Fitting a helical minibinder to a HEPN domain protein

How can a binder cover greasy side chains while satisfying the charges beside them? That is the problem posed by this site on a SAV-6107-like HEPN domain-containing protein from unclassified Gemmatimonadota, where aromatic and aliphatic residues lie among arginines, aspartates and histidines. All structures here are computer models, and the effects on binding are predicted from them rather than measured.

Target sequence: MTLADWAARGWITPHATAVQEIHDLLAASQRDLADARKDLSPDWRFVIAYHAALRLCSAALLATGFRAAREQLHYRTIAALPLVVGPTAGELTGFLDHCRRKRHEIAYGTRSAVSPGEVEELIASVDELDGRVRTWLRRRHAGLNA

Starting binder, with 78 residues: MSIEERLKEILKGKIKNEKAKKVIEKVVAEGGQLRLLEFAIELVRDLIEEEIIEDEEELEELKEIYEKLKEIAADAKQ

In silico complex, binder last:
């Protein structure tokens, strides 16, 4: 399916994206990632690192002139990533979707223990995502801003 | 009053939405740090924006909690 197919279904909607919105999300993601490395409980570190990933996915989607619809916002923002940056993001997207479900349980549900190893795996994935999104953004704007 | 003390006062009240209650409890469990409060504000906003809450009183309560948490964070940044 394409972004146009998603828009026709109402899963994403047009958004007049300002460049500053994208820069703010990238900066917020870096702030979150730095906080996720601090001496906090693994549960909080996981939730914070997850939000860093979400901000990166949001930045990529907004750069296309769309935003995810209110219902299932997190799910759709993450699931859109391969449609935005390409199908090679499929494995990363699958892992982030797993983290989305786990984050919901940790944040709102019965307390569960998150291992430091699970936190480190997510942080490493956010670093990878950051690189992919920034490379994609640079390519998208290189011909216009060069 | 500290962030922790103000959050505990909110918890003494009756909170209908269990998810919002748990978010506040998790911040208190870590001593009421400002950065965690800021993330809690985002988590409560996510509840308001992403979840279908049919009970109007519950939705009003979530919005009040959201505004209270923002006020506590703003005061702490002074």
């Amino acid at each position: 399916m394409t972004l146009a197919d998603w828009a026709a279904r109402g899963w994403i909607t047009p958004h007049a994206t300002a460049v500053q919105e994208i820069h703010d999300l990238l900066a917020a993601s870096q702030r979150d990632l730095a906080d996720a490395r601090k001496d906090l409980s693994p549960d909080w570190r996981f939730v914070i690192a997850y939000h860093a990933a979400l901000r990166l996915c949001s930045a990529a989607l907004l750069a296309t002139g769309f935003r995810a619809a209110r219902e299932q916002l997190h799910y759709r923002t993450i699931a859109a990533l391969p449609l935005v940056v390409g199908p090679t993001a499929g494995e990363l997207t699958g892992f982030l979707d797993h983290c989305r479900r786990k984050r919901h349980e940790i944040a709102y549900g019965t307390r569960s223990a998150v291992s430091p190893g699970e936190v480190e795996e997510l942080i490493a994935s956010v670093d990878e995502l950051d690189g992919r999104v920034r490379t994609w953004l640079r390519r998208r704007h290189a011909g216009l801003n060069a | 009053m500290s962030i922790e003390e103000r959050l505990k006062e909110i918890l003494k009240g009756k909170i209908k939405n269990e998810k919002a209650k748990k978010v506040i409890e998790k911040v208190v469990a870590e001593g009421g740090q400002l950065r965690l409060l800021e993330f809690a504000i985002e988590l409560v906003r996510d509840l308001i924006e992403e979840e279908i809450i049919e009970d109007e009183e519950e939705l009003e309560e979530l919005k009040e909690i959201y505004e209270k948490l923002k006020e506590i964070a703003a005061d702490a940044k002074q």

Each variant makes replacements in the incumbent, the best binder so far, and is compared with it.

1. What does K26L do in the binder's second helix? Result: Predicted stability is essentially unchanged, so the starting design stays. Leucine still packs against the target's W44 and A107 but cannot make lysine's hydrogen bond to the I106 backbone. New contacts elsewhere may offset that loss.

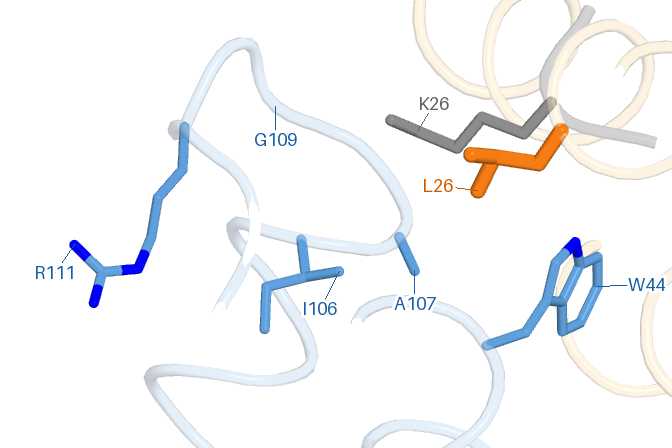
K26L near target W44, I106 and A107, with the old side chain gray, the new one orange and target residues blue. Dashes in these pictures mark polar contacts in a single prediction; the text counts only contacts that most of the models share.

2. How does V23F+E30N fare in the same helix? Result: It is predicted to destabilize the complex and is dropped. The bulkier residue 23 trades the target's Y108 for A107, while the shorter residue 30 only grazes W44. Binder K26 and L43 also lose their packing on W44, so poorer coverage of the aromatics may be responsible.

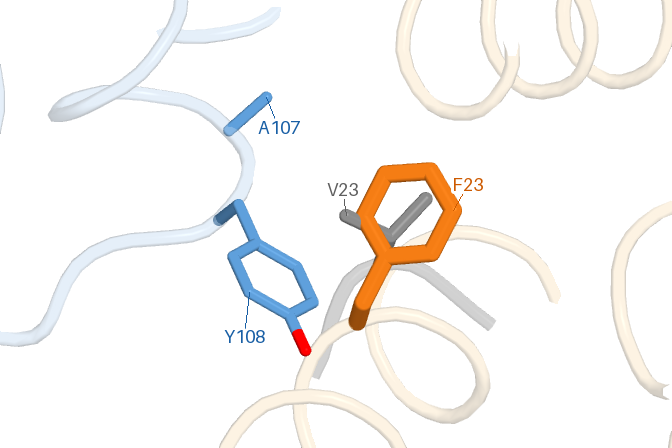
V23F near target A107 and Y108, with the old binder laid onto the new pose.

3. What about F39V+E51D, in the third helix and the following loop? Result: The pair is predicted to stabilize the complex and becomes the incumbent. Valine keeps phenylalanine's packing on the target's W44 and I48 but gives up D32 and H51, while the shorter acid at 51 loses a hydrogen bond to H104. A small hydrophobe may fit better beside those polar residues, but neither replacement can be credited separately.

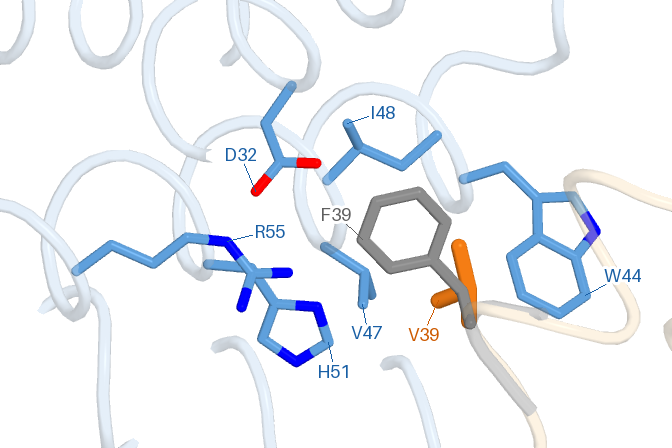
F39V among target D32, W44, I48 and H51.

4. What follows from E42D+E50K, in that same helix and loop? Result: The complex is predicted to be strongly destabilized, and the incumbent stands. Aspartate keeps the salt bridge to the target's R55 but no longer packs on H51. Lysine lies against L73 and H74 without glutamate's hydrogen bonds to H74. Either loss could matter.

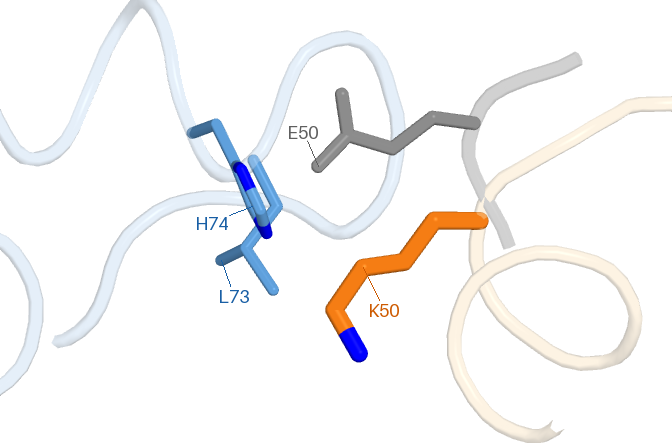
E50K beside target L73 and H74.

5. How do two rings, L43F+L47H, affect the third helix? Result: They are predicted to destabilize the complex greatly and are not kept. Both leucines pack on the target's Y108. Phenylalanine leaves it, losing a backbone hydrogen bond and touching R103 instead, while histidine finds no steady partner. Binder V23 lets go of Y108 too, suggesting that the packing around this tyrosine has come apart.

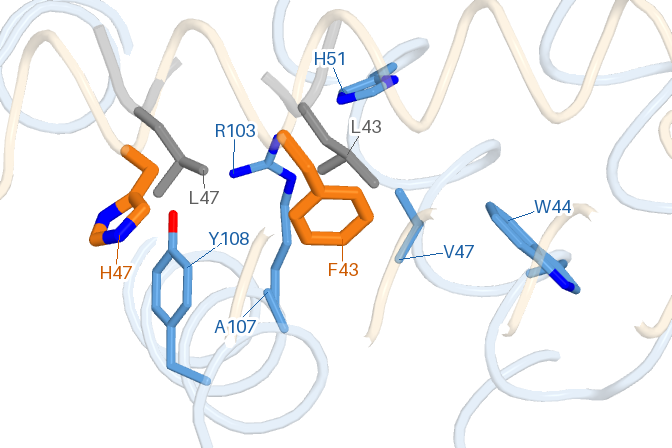
L43F+L47H near target V47, R103, A107 and Y108.

6. What does the loop replacement I52K do? Result: It is predicted to stabilize the complex and joins the incumbent. Neither side chain touches the target consistently, so direct contacts do not explain the gain. Binder K26 acquires a hydrogen bond to the target's G109 backbone, and the effect may be indirect.

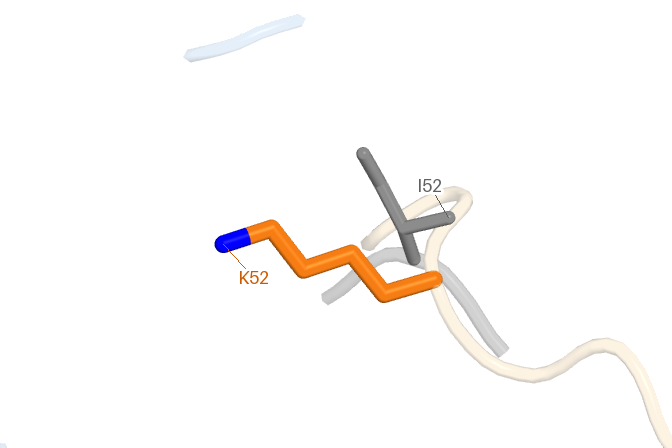
I52K, with no target residue close enough to be drawn.

7. What comes of L36F+E42Y in the third helix? Result: A large destabilization is predicted, and the pair is discarded. Phenylalanine touches the target's L40 and W44 just as leucine does. Tyrosine still packs on H51 but, being neutral, forfeits the salt bridge to R55. That is the visible loss, although extra bulk at 36 could contribute.

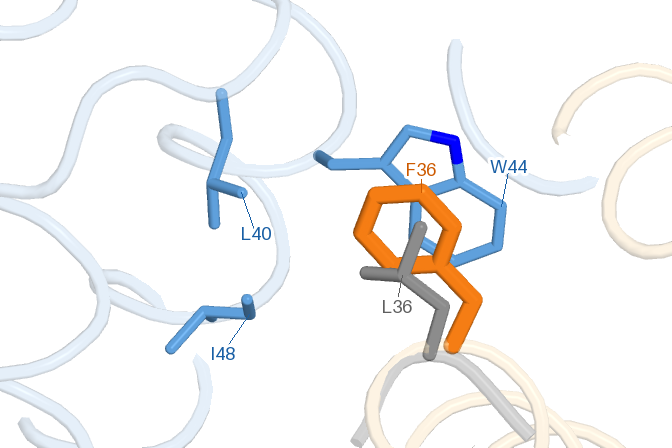
L36F against target L40, W44 and I48.

8. How does L47M compare, late in the third helix? Result: It is predicted to destabilize the complex, so leucine stays. Both residues pack on the target's Y108, but flexible methionine may support the ring less firmly. Binder K22 and K26 lose their contacts with the target's T110 and G109, although binder E50 gains a salt bridge to R103.

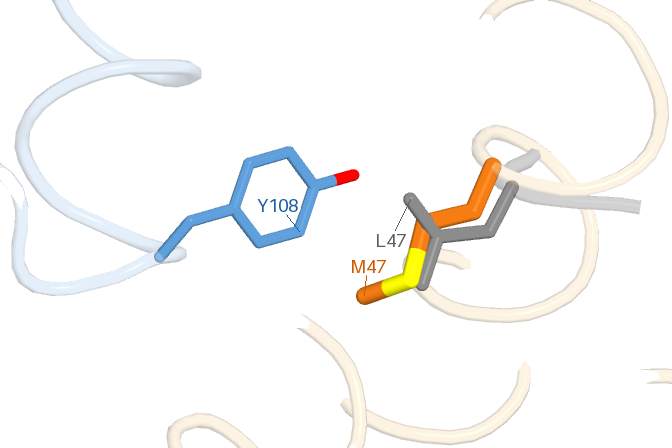
L47M beside target Y108.

9. What happens with R35N, early in that helix? Result: The models predict a less stable complex, and arginine remains. It forms salt bridges with the target's D32 and D35, whereas short, neutral asparagine merely brushes D35 and L40. Pairing with those acids apparently outweighs any repulsion from the target's nearby R31.

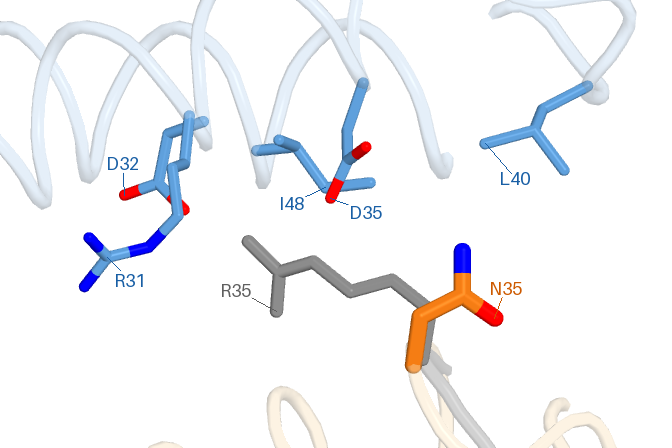
R35N near target R31, D32, D35 and L40.

10. What does E42D do alone? Result: It is predicted to destabilize the complex and is set aside. Glutamate packs on the target's H51 and pairs with R55, but aspartate, one carbon shorter, scarcely reaches either here. Length seems to matter as well as charge. The larger penalty in variant 4 hints that E50K adds a cost, though that incumbent was different.

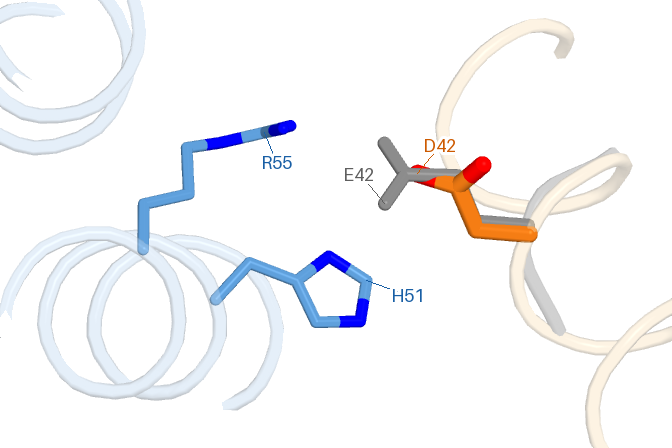
E42D near target H51 and R55.

11. How does L43F+K52D turn out? Result: The pair is predicted to destabilize the complex sharply, leaving the incumbent in place. Leucine touches the target's W44, V47, A107 and Y108, and phenylalanine keeps only A107. Binder V23 and L47 also lose Y108, while residue 52 still has no steady contact. The echo of variant 5 points toward phenylalanine, though both variants carry a second replacement.

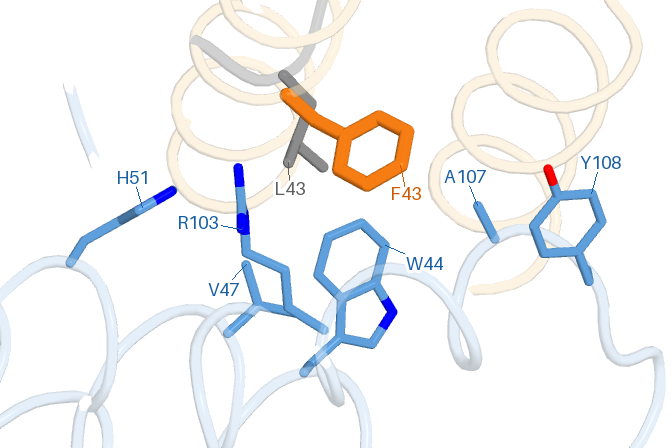
L43F among target W44, V47, A107 and Y108.

12. What about K26M+L43K, one in each contacting helix? Result: Severe destabilization is predicted, and neither is kept. The models settle on no reliable binding arrangement, so new contacts cannot be assigned. Methionine cannot make lysine's hydrogen bond to the target's G109, but since K26L is tolerated earlier, the likelier cause is a charge in the hydrophobic spot at 43.

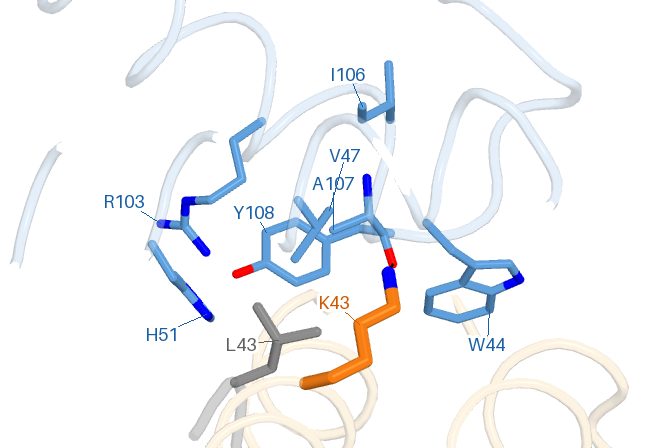
L43K with target W44, V47, A107 and Y108.

13. What does V27P+L36E do to those two helices? Result: It is predicted to destabilize the complex substantially and is dropped. Both new residues still touch the target's W44, but glutamate loses leucine's contact with L40. Proline tends to disrupt helices and a carboxylate is costly to bury, so either could be responsible.

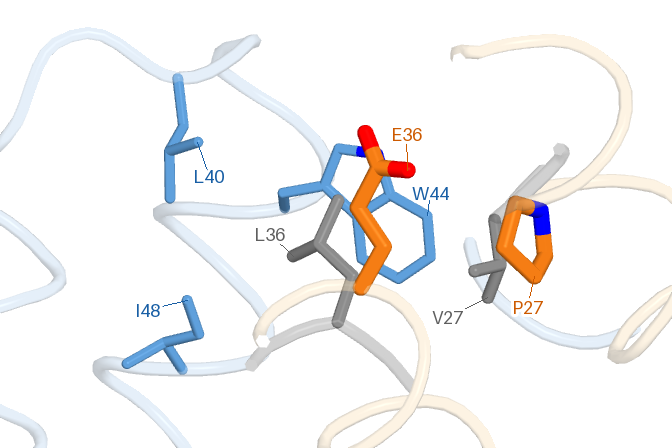
V27P+L36E near target L40, W44 and I48.

14. And L36W by itself? Result: Tryptophan is predicted to destabilize the complex markedly, so leucine stays. Both touch the target's L40 and W44, but with tryptophan, binder K26 stops packing on W44, K22 on T110 and R35 on D35. The large ring may nudge the binder out of position, which would also fit the outcome with L36F+E42Y.

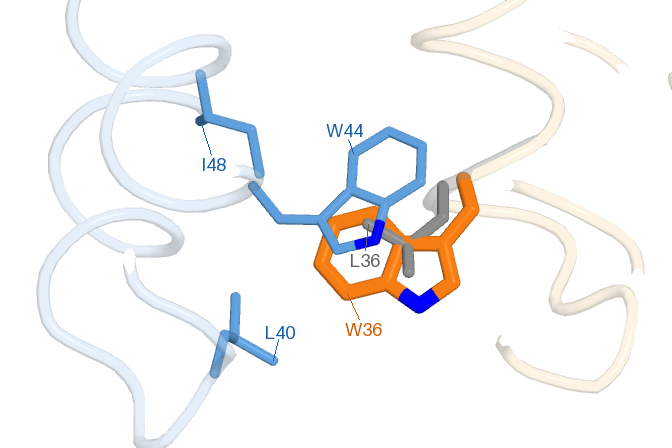
L36W against target L40, W44 and I48.

15. What is the effect of the charge reversal E42K? Result: The complex is predicted to be destabilized, and glutamate is retained. Lysine still packs on the target's H51 but puts a positive charge beside R55. Turning a salt bridge into a repulsion is the probable cost.

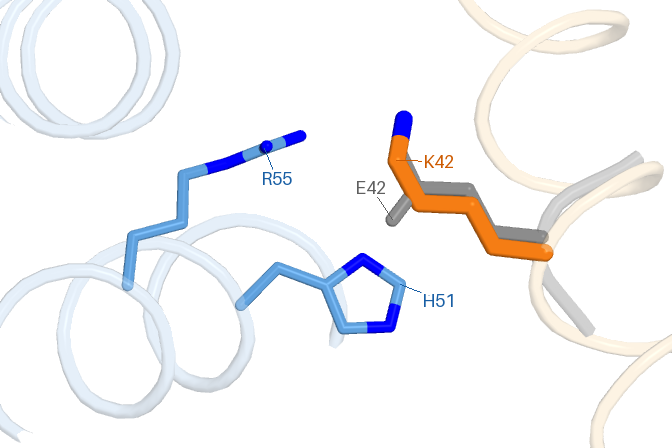
E42K beside target H51 and R55.

16. How does the isomer swap L43I fare? Result: It is predicted to destabilize the complex and is not adopted. Isoleucine keeps only the packing on the target's Y108, losing W44, V47, A107 and the backbone hydrogen bond. Since both residues are equally large and similarly greasy, the position of the branch seems to matter.

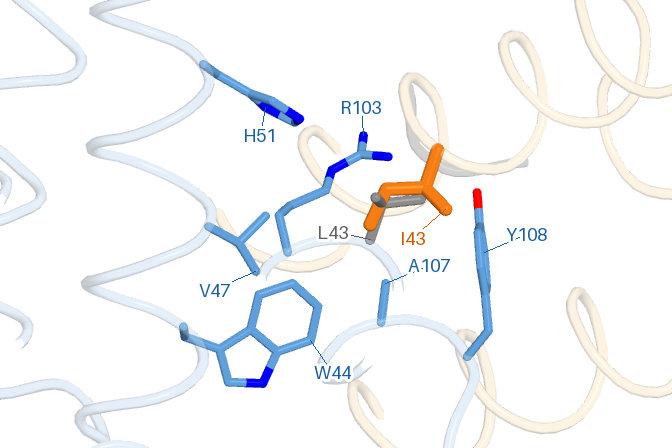
L43I among target W44, V47, A107 and Y108.

17. What do the neutral replacements K26T+E42Q do? Result: Together they are predicted to destabilize the complex heavily, and the incumbent holds. Threonine retains the target's W44 but loses A107 and the hydrogen bond to G109, which binder K22 takes over. Glutamine packs on H51 without a salt bridge to R55. The cost cannot be divided between them.

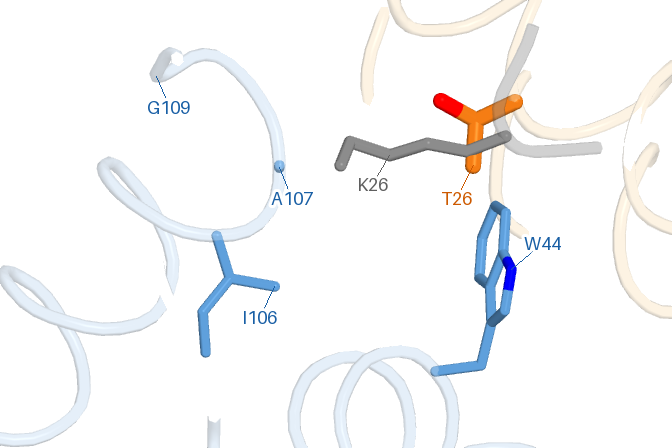
K26T near target W44, A107 and G109.

The best design is variant 6, carrying F39V+E51D+I52K. It is predicted to form a far more stable complex than the starting binder, with a confidently modelled interface.

Final binder: MSIEERLKEILKGKIKNEKAKKVIEKVVAEGGQLRLLEVAIELVRDLIEEDKIEDEEELEELKEIYEKLKEIAADAKQ

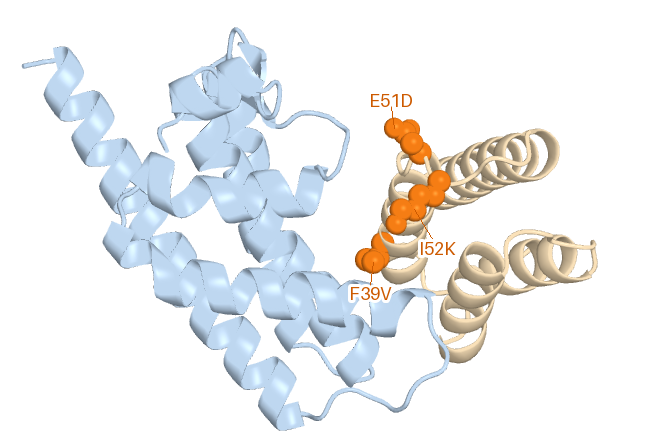
The final complex, with the target pale blue, the binder pale orange and side chains that differ from the start as orange spheres.

The predictions favor compact aliphatic side chains around the target's W44 and Y108. Binder L43 bridges both aromatics, V23 and L47 cover Y108, and V27, L36 and V39 cover W44. Leucine is preferred at 36, 43 and 47, while valine at 39 has support only together with D51.

Around that core, the models favor long, complementary charges: binder R35 for the target's D32 and D35, and binder E42 for R55. Binder D46 also engages H74 and R103, though it is untested. Position 26 tolerates lysine or leucine, and lysine is favored at 52 despite making no steady contact. The predictions argue against large rings or charges at 36 and 43, and against proline at 27, although most of those are tested only in pairs. They also disfavor shortening, neutralizing or reversing the acid at 42.